The target is copper resistance protein CopB from Microbulbifer: MKKFTQTVSVTCAAFATSFSYASMQMHEHQHEHHGHSEPEPAHTAEPSPTYQPHHPEHEMNHEVLLTKVTIDQLEARQHEGSALEGSLWFGGDLNKLWLKMEVEREEGETADAELQALYSRAVAPYWDLQLGVRHDFKLQGGDSKTWGAIGLHGLAPYFFEVDTALFIGDHGDTALRLEAEYEMLFTQKWILSPEVEVNFYGQNDPTTRTGSGLSDIEAGLRLRYEFTPKFAPYIGVNYEKNFGNTADFLRDAGEHIDETTWVIGLHAWF

The starting binder is a nanobody, numbered sequentially along its chain: DVQLQASGGGSVQAGGSLRLSCVASQNLLLADSVGWYRQVPGSQRERVALIADSPKPVAGSVEGRFTISRDNAKNSIYLQMNNLKPEDSAVYYCRAKFPGSYWGQGTQVTVSS

Folding the sequences together gives this model.
Amino acid sequence: MKKFTQTVSVTCAAFATSFSYASMQMHEHQHEHHGHSEPEPAHTAEPSPTYQPHHPEHEMNHEVLLTKVTIDQLEARQHEGSALEGSLWFGGDLNKLWLKMEVEREEGETADAELQALYSRAVAPYWDLQLGVRHDFKLQGGDSKTWGAIGLHGLAPYFFEVDTALFIGDHGDTALRLEAEYEMLFTQKWILSPEVEVNFYGQNDPTTRTGSGLSDIEAGLRLRYEFTPKFAPYIGVNYEKNFGNTADFLRDAGEHIDETTWVIGLHAWF
Amino acid sequence: DVQLQASGGGSVQAGGSLRLSCVASQNLLLADSVGWYRQVPGSQRERVALIADSPKPVAGSVEGRFTISRDNAKNSIYLQMNNLKPEDSAVYYCRAKFPGSYWGQGTQVTVSS
């Protein structure tokens, strides 16, 4: 517990420091014409044919804008649960706009939804800095909550995929989320993917049944078969555990504080 | 769909160098990551190097002897392999994760002592 909490703290501190220097930016774009990059080495280059076509009309630095839609999880869970995790981004190689959506339903309850809209900028070879908003709501209506979001997305050593996000809500509420995922490639098509999510909150909130400090951990192990690269059914196991005051709120409501479920689902992109 | 064409393999004596190339038929900026893997018959594929969406070259995992890079204008990724050893002999595959995987056909690297 203490080592885990210390790791989270260090990550947040590094993230905050990076923000201070990210603001410089904008007007340096005009100097992309440094001319250092180079053509294929002309050291011993054979000249082109005698009749050279016009060099490409212009070497304007048009950023190619792309979009991608991903369904990370569309799954059914034991005991009539379900979950959807998906994302879309639009942009280029350095700057992207992300929309992330997560919907979960447990037996006998309305579905909870989370939508994030993030500006994402590559700030290091393996790391993107993300800024934006998160909105939590129930699909059938009801209470909602909006957070500011500051995040770091990237690849940690040994190539774990990592997401770290600090959320700042109304009235000074705070939350910290850590996610990590790994891929174990048994073959080109059989992939075993462990995943962990941990949530911390800076306050108790009985209306959302969340407690201060370490609130919950979700861990999963999913075996997928990439039927095509765009479509991969999977089966797996998901484990959730709640701690501290979050567990107390759940106990008081007659809910489980931990649960292991089998899952079956789909992983896709477009 | 996305197709990856790997090339640059061959035979080389120990201590030599090779440069592998992988050209994609679709924009690699859509990929979450691109990388190189190697496989010896009867073994599982081993990740040799991985690069995210940044264009900057990154050192690979094999004792610092391999370097992965990408050229977005040519829609290509490269693996520079230096100081090759006989145990580096394998089929090398490029992979682009979108998150689903697209694999190159592989290129044989043989290092003789």

All structures and outcomes here are computational predictions about the interface, and none is measured.

## Mutant 1: position 97

Given asparagine in place of Lys97 in CDR3, the mutant is expected to bind less well than its parent, the starting design. The lysine forms salt bridges with target Glu161 and Glu183, whereas the shorter, neutral asparagine only grazes Glu183. The binder shifts, and its Asp53 also loses a salt bridge to target Lys96. This acidic pair apparently wants a long, positive partner.

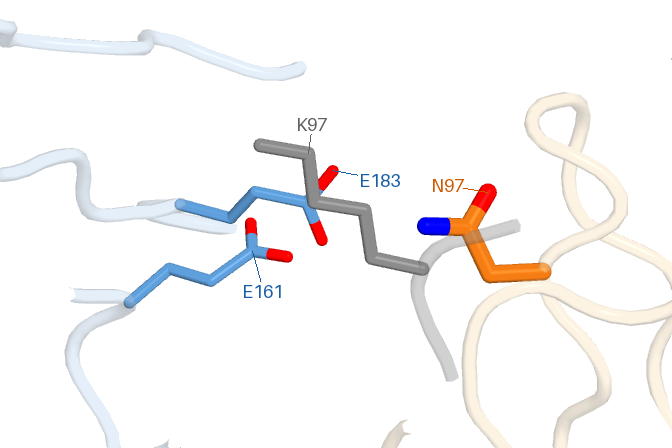
Asparagine (orange) in place of Lys97 (gray), with target Glu161 and Glu183 (blue). Here and below, any dashes link polar atoms that lie close in one sampled model; some don't hold up in repeat predictions, and the text doesn't count them.

## Mutant 2: positions 30, 58 and 102

Should the binder carry asparagine in place of Leu30, isoleucine in place of Val58 and arginine in place of Tyr102, its predicted affinity falls sharply. Asn30 keeps a backbone hydrogen bond to target Lys68 but gives up leucine's packing against Leu66 and Trp89. Ile58 loses target Tyr126, and Arg102 holds target Pro229 but loses Trp269. Shedding hydrophobic contact in all three loops plausibly explains the drop, though no single replacement can be blamed.

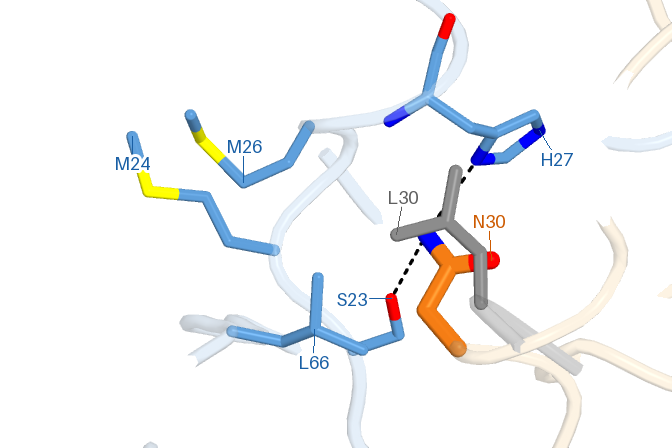
Asparagine in place of Leu30 near target Ser23 and Leu66, with the parent overlaid on the new pose.

## Mutant 3: positions 101 and 102

The likely effect of aspartate in place of Ser101 and asparagine in place of Tyr102 is much weaker predicted binding. In the parent, Ser101 makes a backbone hydrogen bond to target Glu226, and Tyr102 lies against target Pro229 and Trp269. The mutant cannot be placed reliably, so charge repulsion and lost aromatic packing are only guesses.

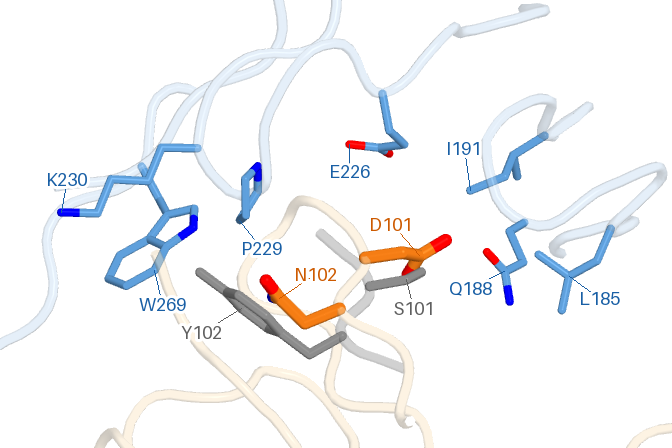
Aspartate and asparagine in place of Ser101 and Tyr102, with target Glu226, Pro229 and Trp269.

## Mutant 4: positions 98 and 101

With tyrosine in place of Phe98 and aspartate in place of Ser101, the mutant is expected to fall short of the parent. Tyr98 still rests on target Trp269, but its backbone hydrogen bond moves from target Lys68 to that tryptophan, which binder Tyr102 no longer touches. Asp101 keeps the backbone bond to target Glu226 while bringing negative charge near both Glu226 and Glu183. Repulsion is a reasonable suspect, although the two replacements are not separated.

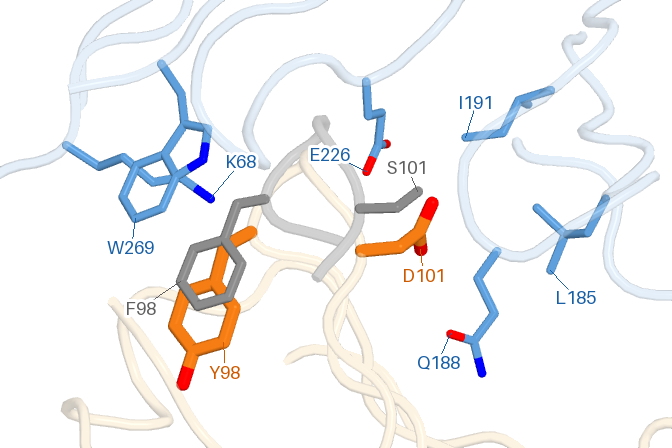
Tyrosine and aspartate in place of Phe98 and Ser101, with target Lys68, Glu226 and Trp269.

## Mutant 5: positions 97, 101 and 102

Should the binder carry tyrosine in place of Lys97, glycine in place of Ser101 and leucine in place of Tyr102, its computed affinity drops steeply. No dependable pose emerges to explain this. Tyrosine cannot reproduce lysine's salt bridges to target Glu161 and Glu183, which fits mutant 1, but the other replacements may also contribute.

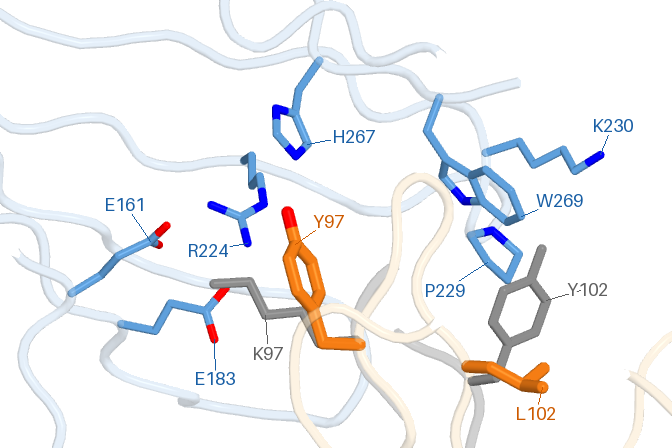
Tyrosine and leucine in place of Lys97 and Tyr102, overlaid on the parent's pose, with target Glu161, Glu183 and Trp269.

## Mutant 6: position 30

The predicted effect of proline in place of Leu30 is that binding gets neither stronger nor weaker. This CDR1 proline loses target Trp89 but retains the Leu66 packing and the backbone bond to Lys68. Binder Ser54 gains a hydrogen bond to the backbone of target Pro125. Nonpolar contact with target Leu66 may be enough here. The parent keeps its leucine.

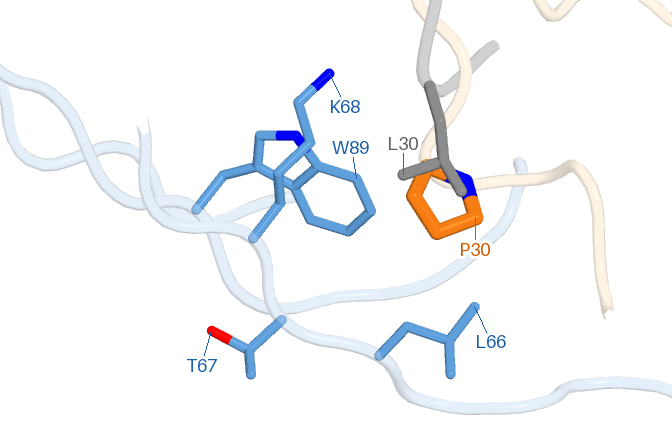
Proline in place of Leu30, with target Leu66, Lys68 and Trp89.

## Mutant 7: position 100

Given serine in place of Gly100, the mutant is expected to bind more weakly than the parent. Glycine hardly meets the target, while serine presses against target Glu226 and Pro229 and hydrogen-bonds to the backbone of Thr228 and Pro229. These added contacts do not explain a loss. The binder docks differently, so perhaps CDR3 needs glycine's backbone freedom.

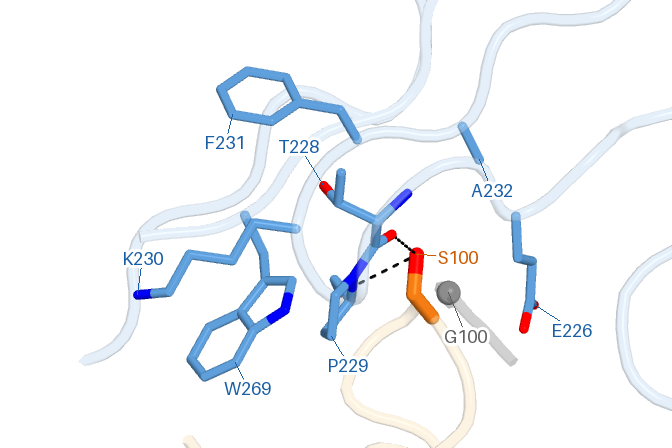
Serine in place of Gly100, with target Glu226, Thr228 and Pro229.

## Mutant 8: position 57

Should the binder carry arginine in place of Pro57, its predicted affinity rises. This CDR2 proline has no lasting contact, whereas arginine lies along target Tyr126, Leu155, Ala156, Pro157 and Phe159, hydrogen-bonding to the backbone of Leu155 and Ala156. Its long aliphatic stem seems to suit the nonpolar patch, and its tip the backbone carbonyls.

As the pose adjusts, binder Arg47 gains a salt bridge to target Glu183, while binder Leu50 and Val58 let go of target Tyr126. This mutant becomes the parent.

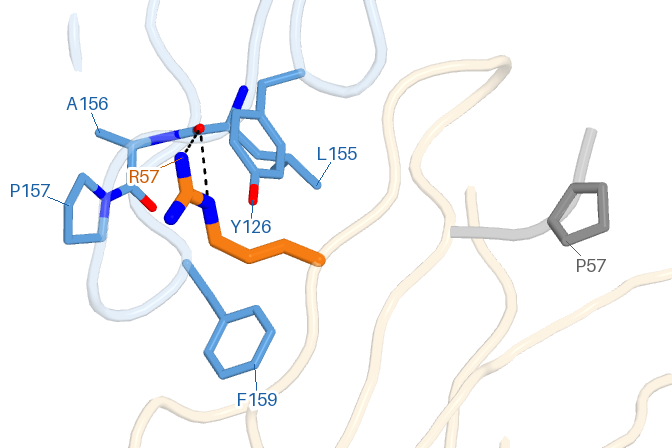
Arginine in place of Pro57 near target Tyr126, Leu155 and Phe159, with the old binder overlaid on the new pose.

## Mutant 9: positions 53, 95 and 99

The likely effect of glutamine in place of Asp53, isoleucine in place of Arg95 and glutamine in place of Pro99 is far weaker modelled binding. In a different pose, Gln53 reaches target Lys68, and Gln99 trades proline's packing against target His267 and Trp269 for contacts around Lys230 and a hydrogen bond to His267. Ile95 loses both the salt bridge to target Glu183 and the contact with Leu185. The new contacts apparently cannot make up for the old, though each replacement's share is unknown.

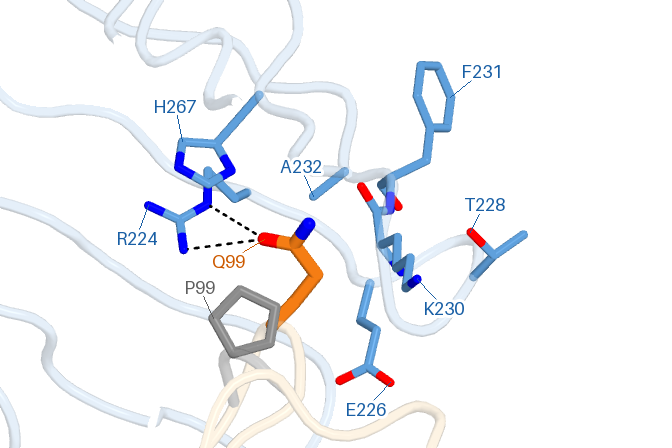
Glutamine in place of Pro99 near target Glu226, Lys230 and His267, with the parent overlaid on the new pose.

## Mutant 10: positions 52 and 55

Given arginine in place of Ala52 and alanine in place of Pro55, the mutant is expected to surpass the parent in binding. Ala52 touches only target Leu155. Arginine keeps that contact and adds packing against His153, hydrogen bonds to the backbone of Gly154 and Val162, and salt bridges with Glu161 and Asp163.

Ala55 stays on target Tyr126, Gly154 and Leu155 but releases Trp127, Asp128 and His153, and binder Asp53 now hydrogen-bonds to that histidine. Charge pairing is an attractive explanation, but removing proline may also help the loop settle. Both replacements carry forward.

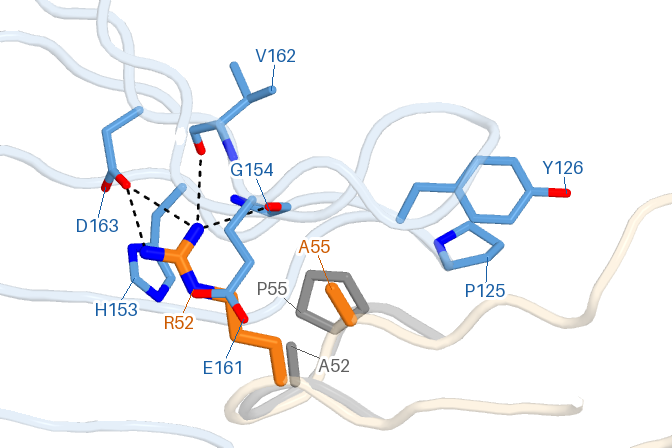
Arginine and alanine in place of Ala52 and Pro55, with target Tyr126, His153, Glu161 and Asp163.

## Mutant 11: position 27

Should the binder carry glutamate in place of Asn27, its computed affinity holds about steady. Asparagine only brushes target Val64 and Leu66. Glutamate leans on Leu66 but finds no partner for its charge, which may be why little changes. Asn27 stays.

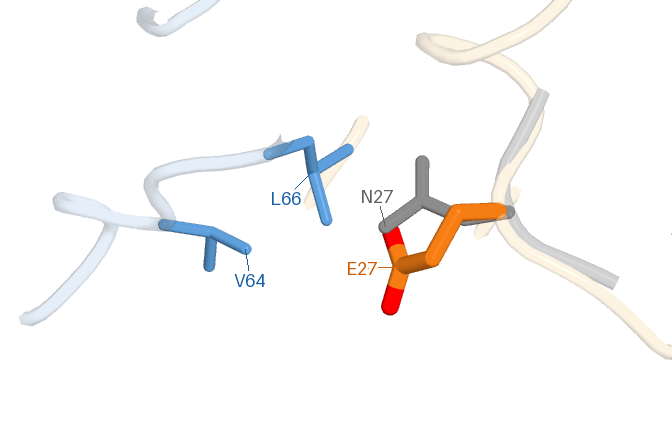
Glutamate in place of Asn27, with target Val64 and Leu66.

## Mutant 12: position 56

The expected effect of tyrosine in place of Lys56 is essentially unchanged binding. Both residues make a backbone-to-backbone hydrogen bond with target Pro125, an interaction that needs no particular side chain. The ring adds packing against that proline, and binder Ser54 meets target Ala122, without evident benefit. Lys56 stays.

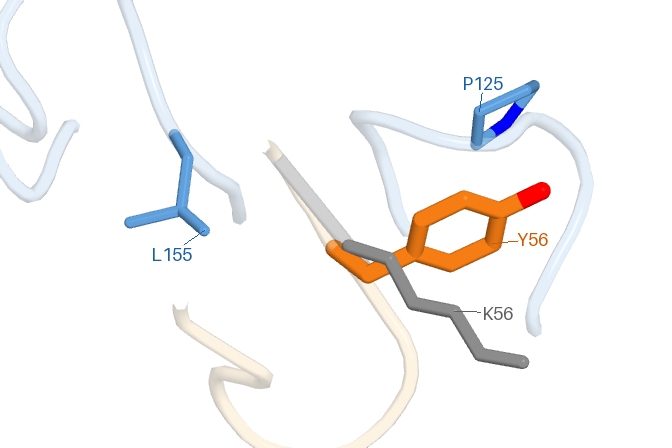
Tyrosine in place of Lys56 near target Pro125 and Leu155, with the parent overlaid on the new pose.

## Mutant 13: positions 50, 54 and 97

With phenylalanine in place of Leu50, histidine in place of Ser54 and arginine in place of Lys97, the mutant is predicted to bind better than the parent. Phe50 offers a larger surface to the same target residues, Leu155 and Phe159. His54 preserves serine's hydrogen bond to target Asp128, packs against it and Ala122, and bonds to the backbone of Asp93.

In this parent, Lys97 pairs only with target Glu183 and sits near the like charge of target Arg224, whereas Arg97 bridges both Glu161 and Glu183. Any of the three could contribute, and all carry forward.

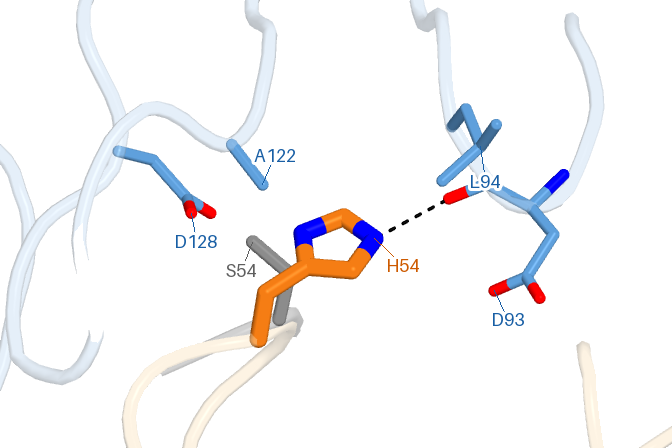
Histidine in place of Ser54, with target Asp93, Ala122 and Asp128.

## Mutant 14: positions 29, 98 and 99

The likely effect of methionine in place of Leu29, tryptophan in place of Phe98 and alanine in place of Pro99 is weaker predicted binding. Met29 keeps leucine's contacts. Trp98 remains on target Trp269 but loses the backbone bond to Lys68, and Ala99 leaves target Thr70 while picking up Pro229 and Lys230. CDR2 contacts rearrange too. A bulkier ring beside a more flexible residue may unseat CDR3, although neither is tested alone.

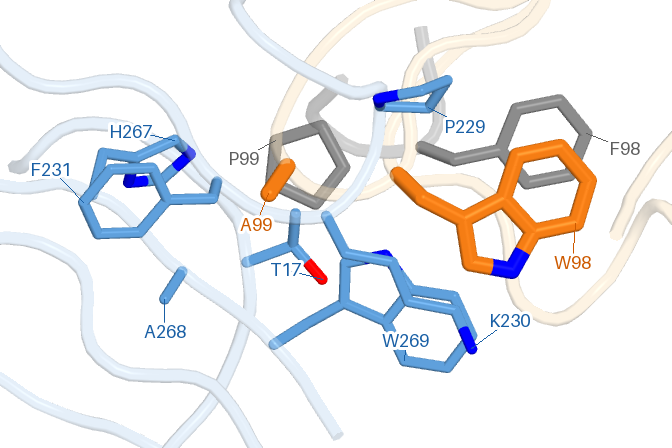
Tryptophan and alanine in place of Phe98 and Pro99, with target Pro229, His267 and Trp269.

## Mutant 15: positions 56, 57 and 58

Given tyrosine in place of Lys56, aspartate in place of Arg57 and isoleucine in place of Val58, the mutant is expected to trail the parent in binding. Tyr56 exchanges the backbone bond with target Pro125 for contact with Tyr126, and Ile58, like valine, scarcely reaches target Phe159. Asp57 loses target Tyr126 and Ala156, and its hydrogen bonds go to the backbone of Tyr158 and Phe159 instead. Since Tyr56 alone is neutral in an earlier parent, losing arginine's reach is the likeliest cause, though unproven.

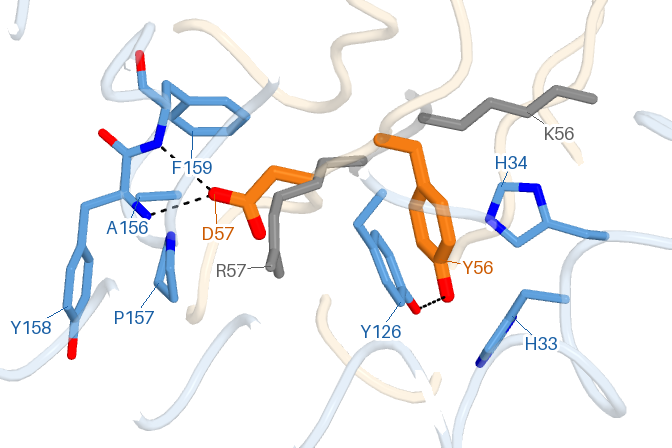
Tyrosine and aspartate in place of Lys56 and Arg57, with target Tyr126, Pro157 and Phe159.

## Mutant 16: position 27

Should the binder carry tryptophan in place of Asn27, its modelled affinity stays about level. The large ring covers target Val64 and Leu66, where asparagine only skims Leu66. As with glutamate, extra contact here seems to count for little, and the replacement is not kept.

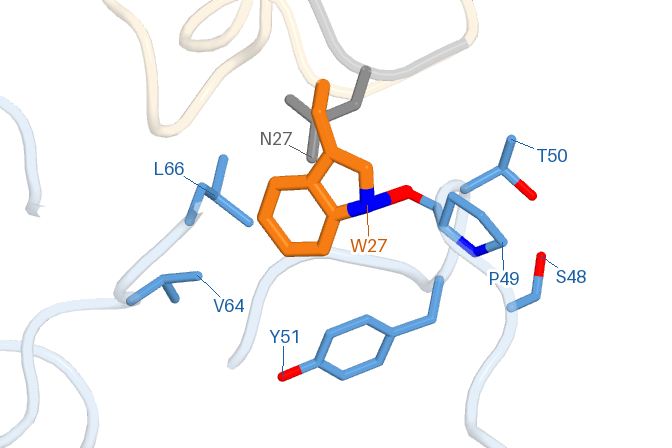
Tryptophan in place of Asn27, with target Val64 and Leu66.

## What CopB wants from a binder

The best design is mutant 13, predicted to bind far better than the start: DVQLQASGGGSVQAGGSLRLSCVASQNLLLADSVGWYRQVPGSQRERVAFIRDHAKRVAGSVEGRFTISRDNAKNSIYLQMNNLKPEDSAVYYCRARFPGSYWGQGTQVTVSS

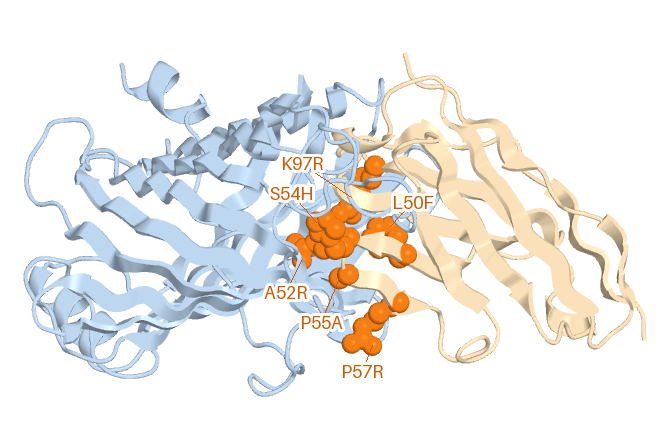
The final complex, with the target pale blue, the binder pale orange and side chains that differ from the start as orange spheres.

This design carries the replacements Phe50, Arg52, His54, Ala55, Arg57 and Arg97. Only Arg57 is shown to help on its own.

The predictions favor long, positive side chains facing the target's acidic Glu161, Asp163 and Glu183, supplied by binder arginines 47, 52, 95 and 97. They also favor covering the target patch of Tyr126, Leu155 and Phe159, using a hydrophobic residue at binder position 50 and an arginine at 57 that both packs and hydrogen-bonds. Nonpolar residues at binder positions 29 and 30 suit target Leu66. In CDR3, the preferred residues remain Phe98, Pro99, Gly100, Ser101 and Tyr102, set against the target surface around Glu226, Pro229 and Trp269.

The predictions argue against removing positive charge at binder positions 57, 95 or 97, putting an acid at 101, or replacing Gly100 or Tyr102, although much of that evidence comes from combined replacements. The larger side chains tried alone at positions 27 and 56 add contact without improving predicted binding.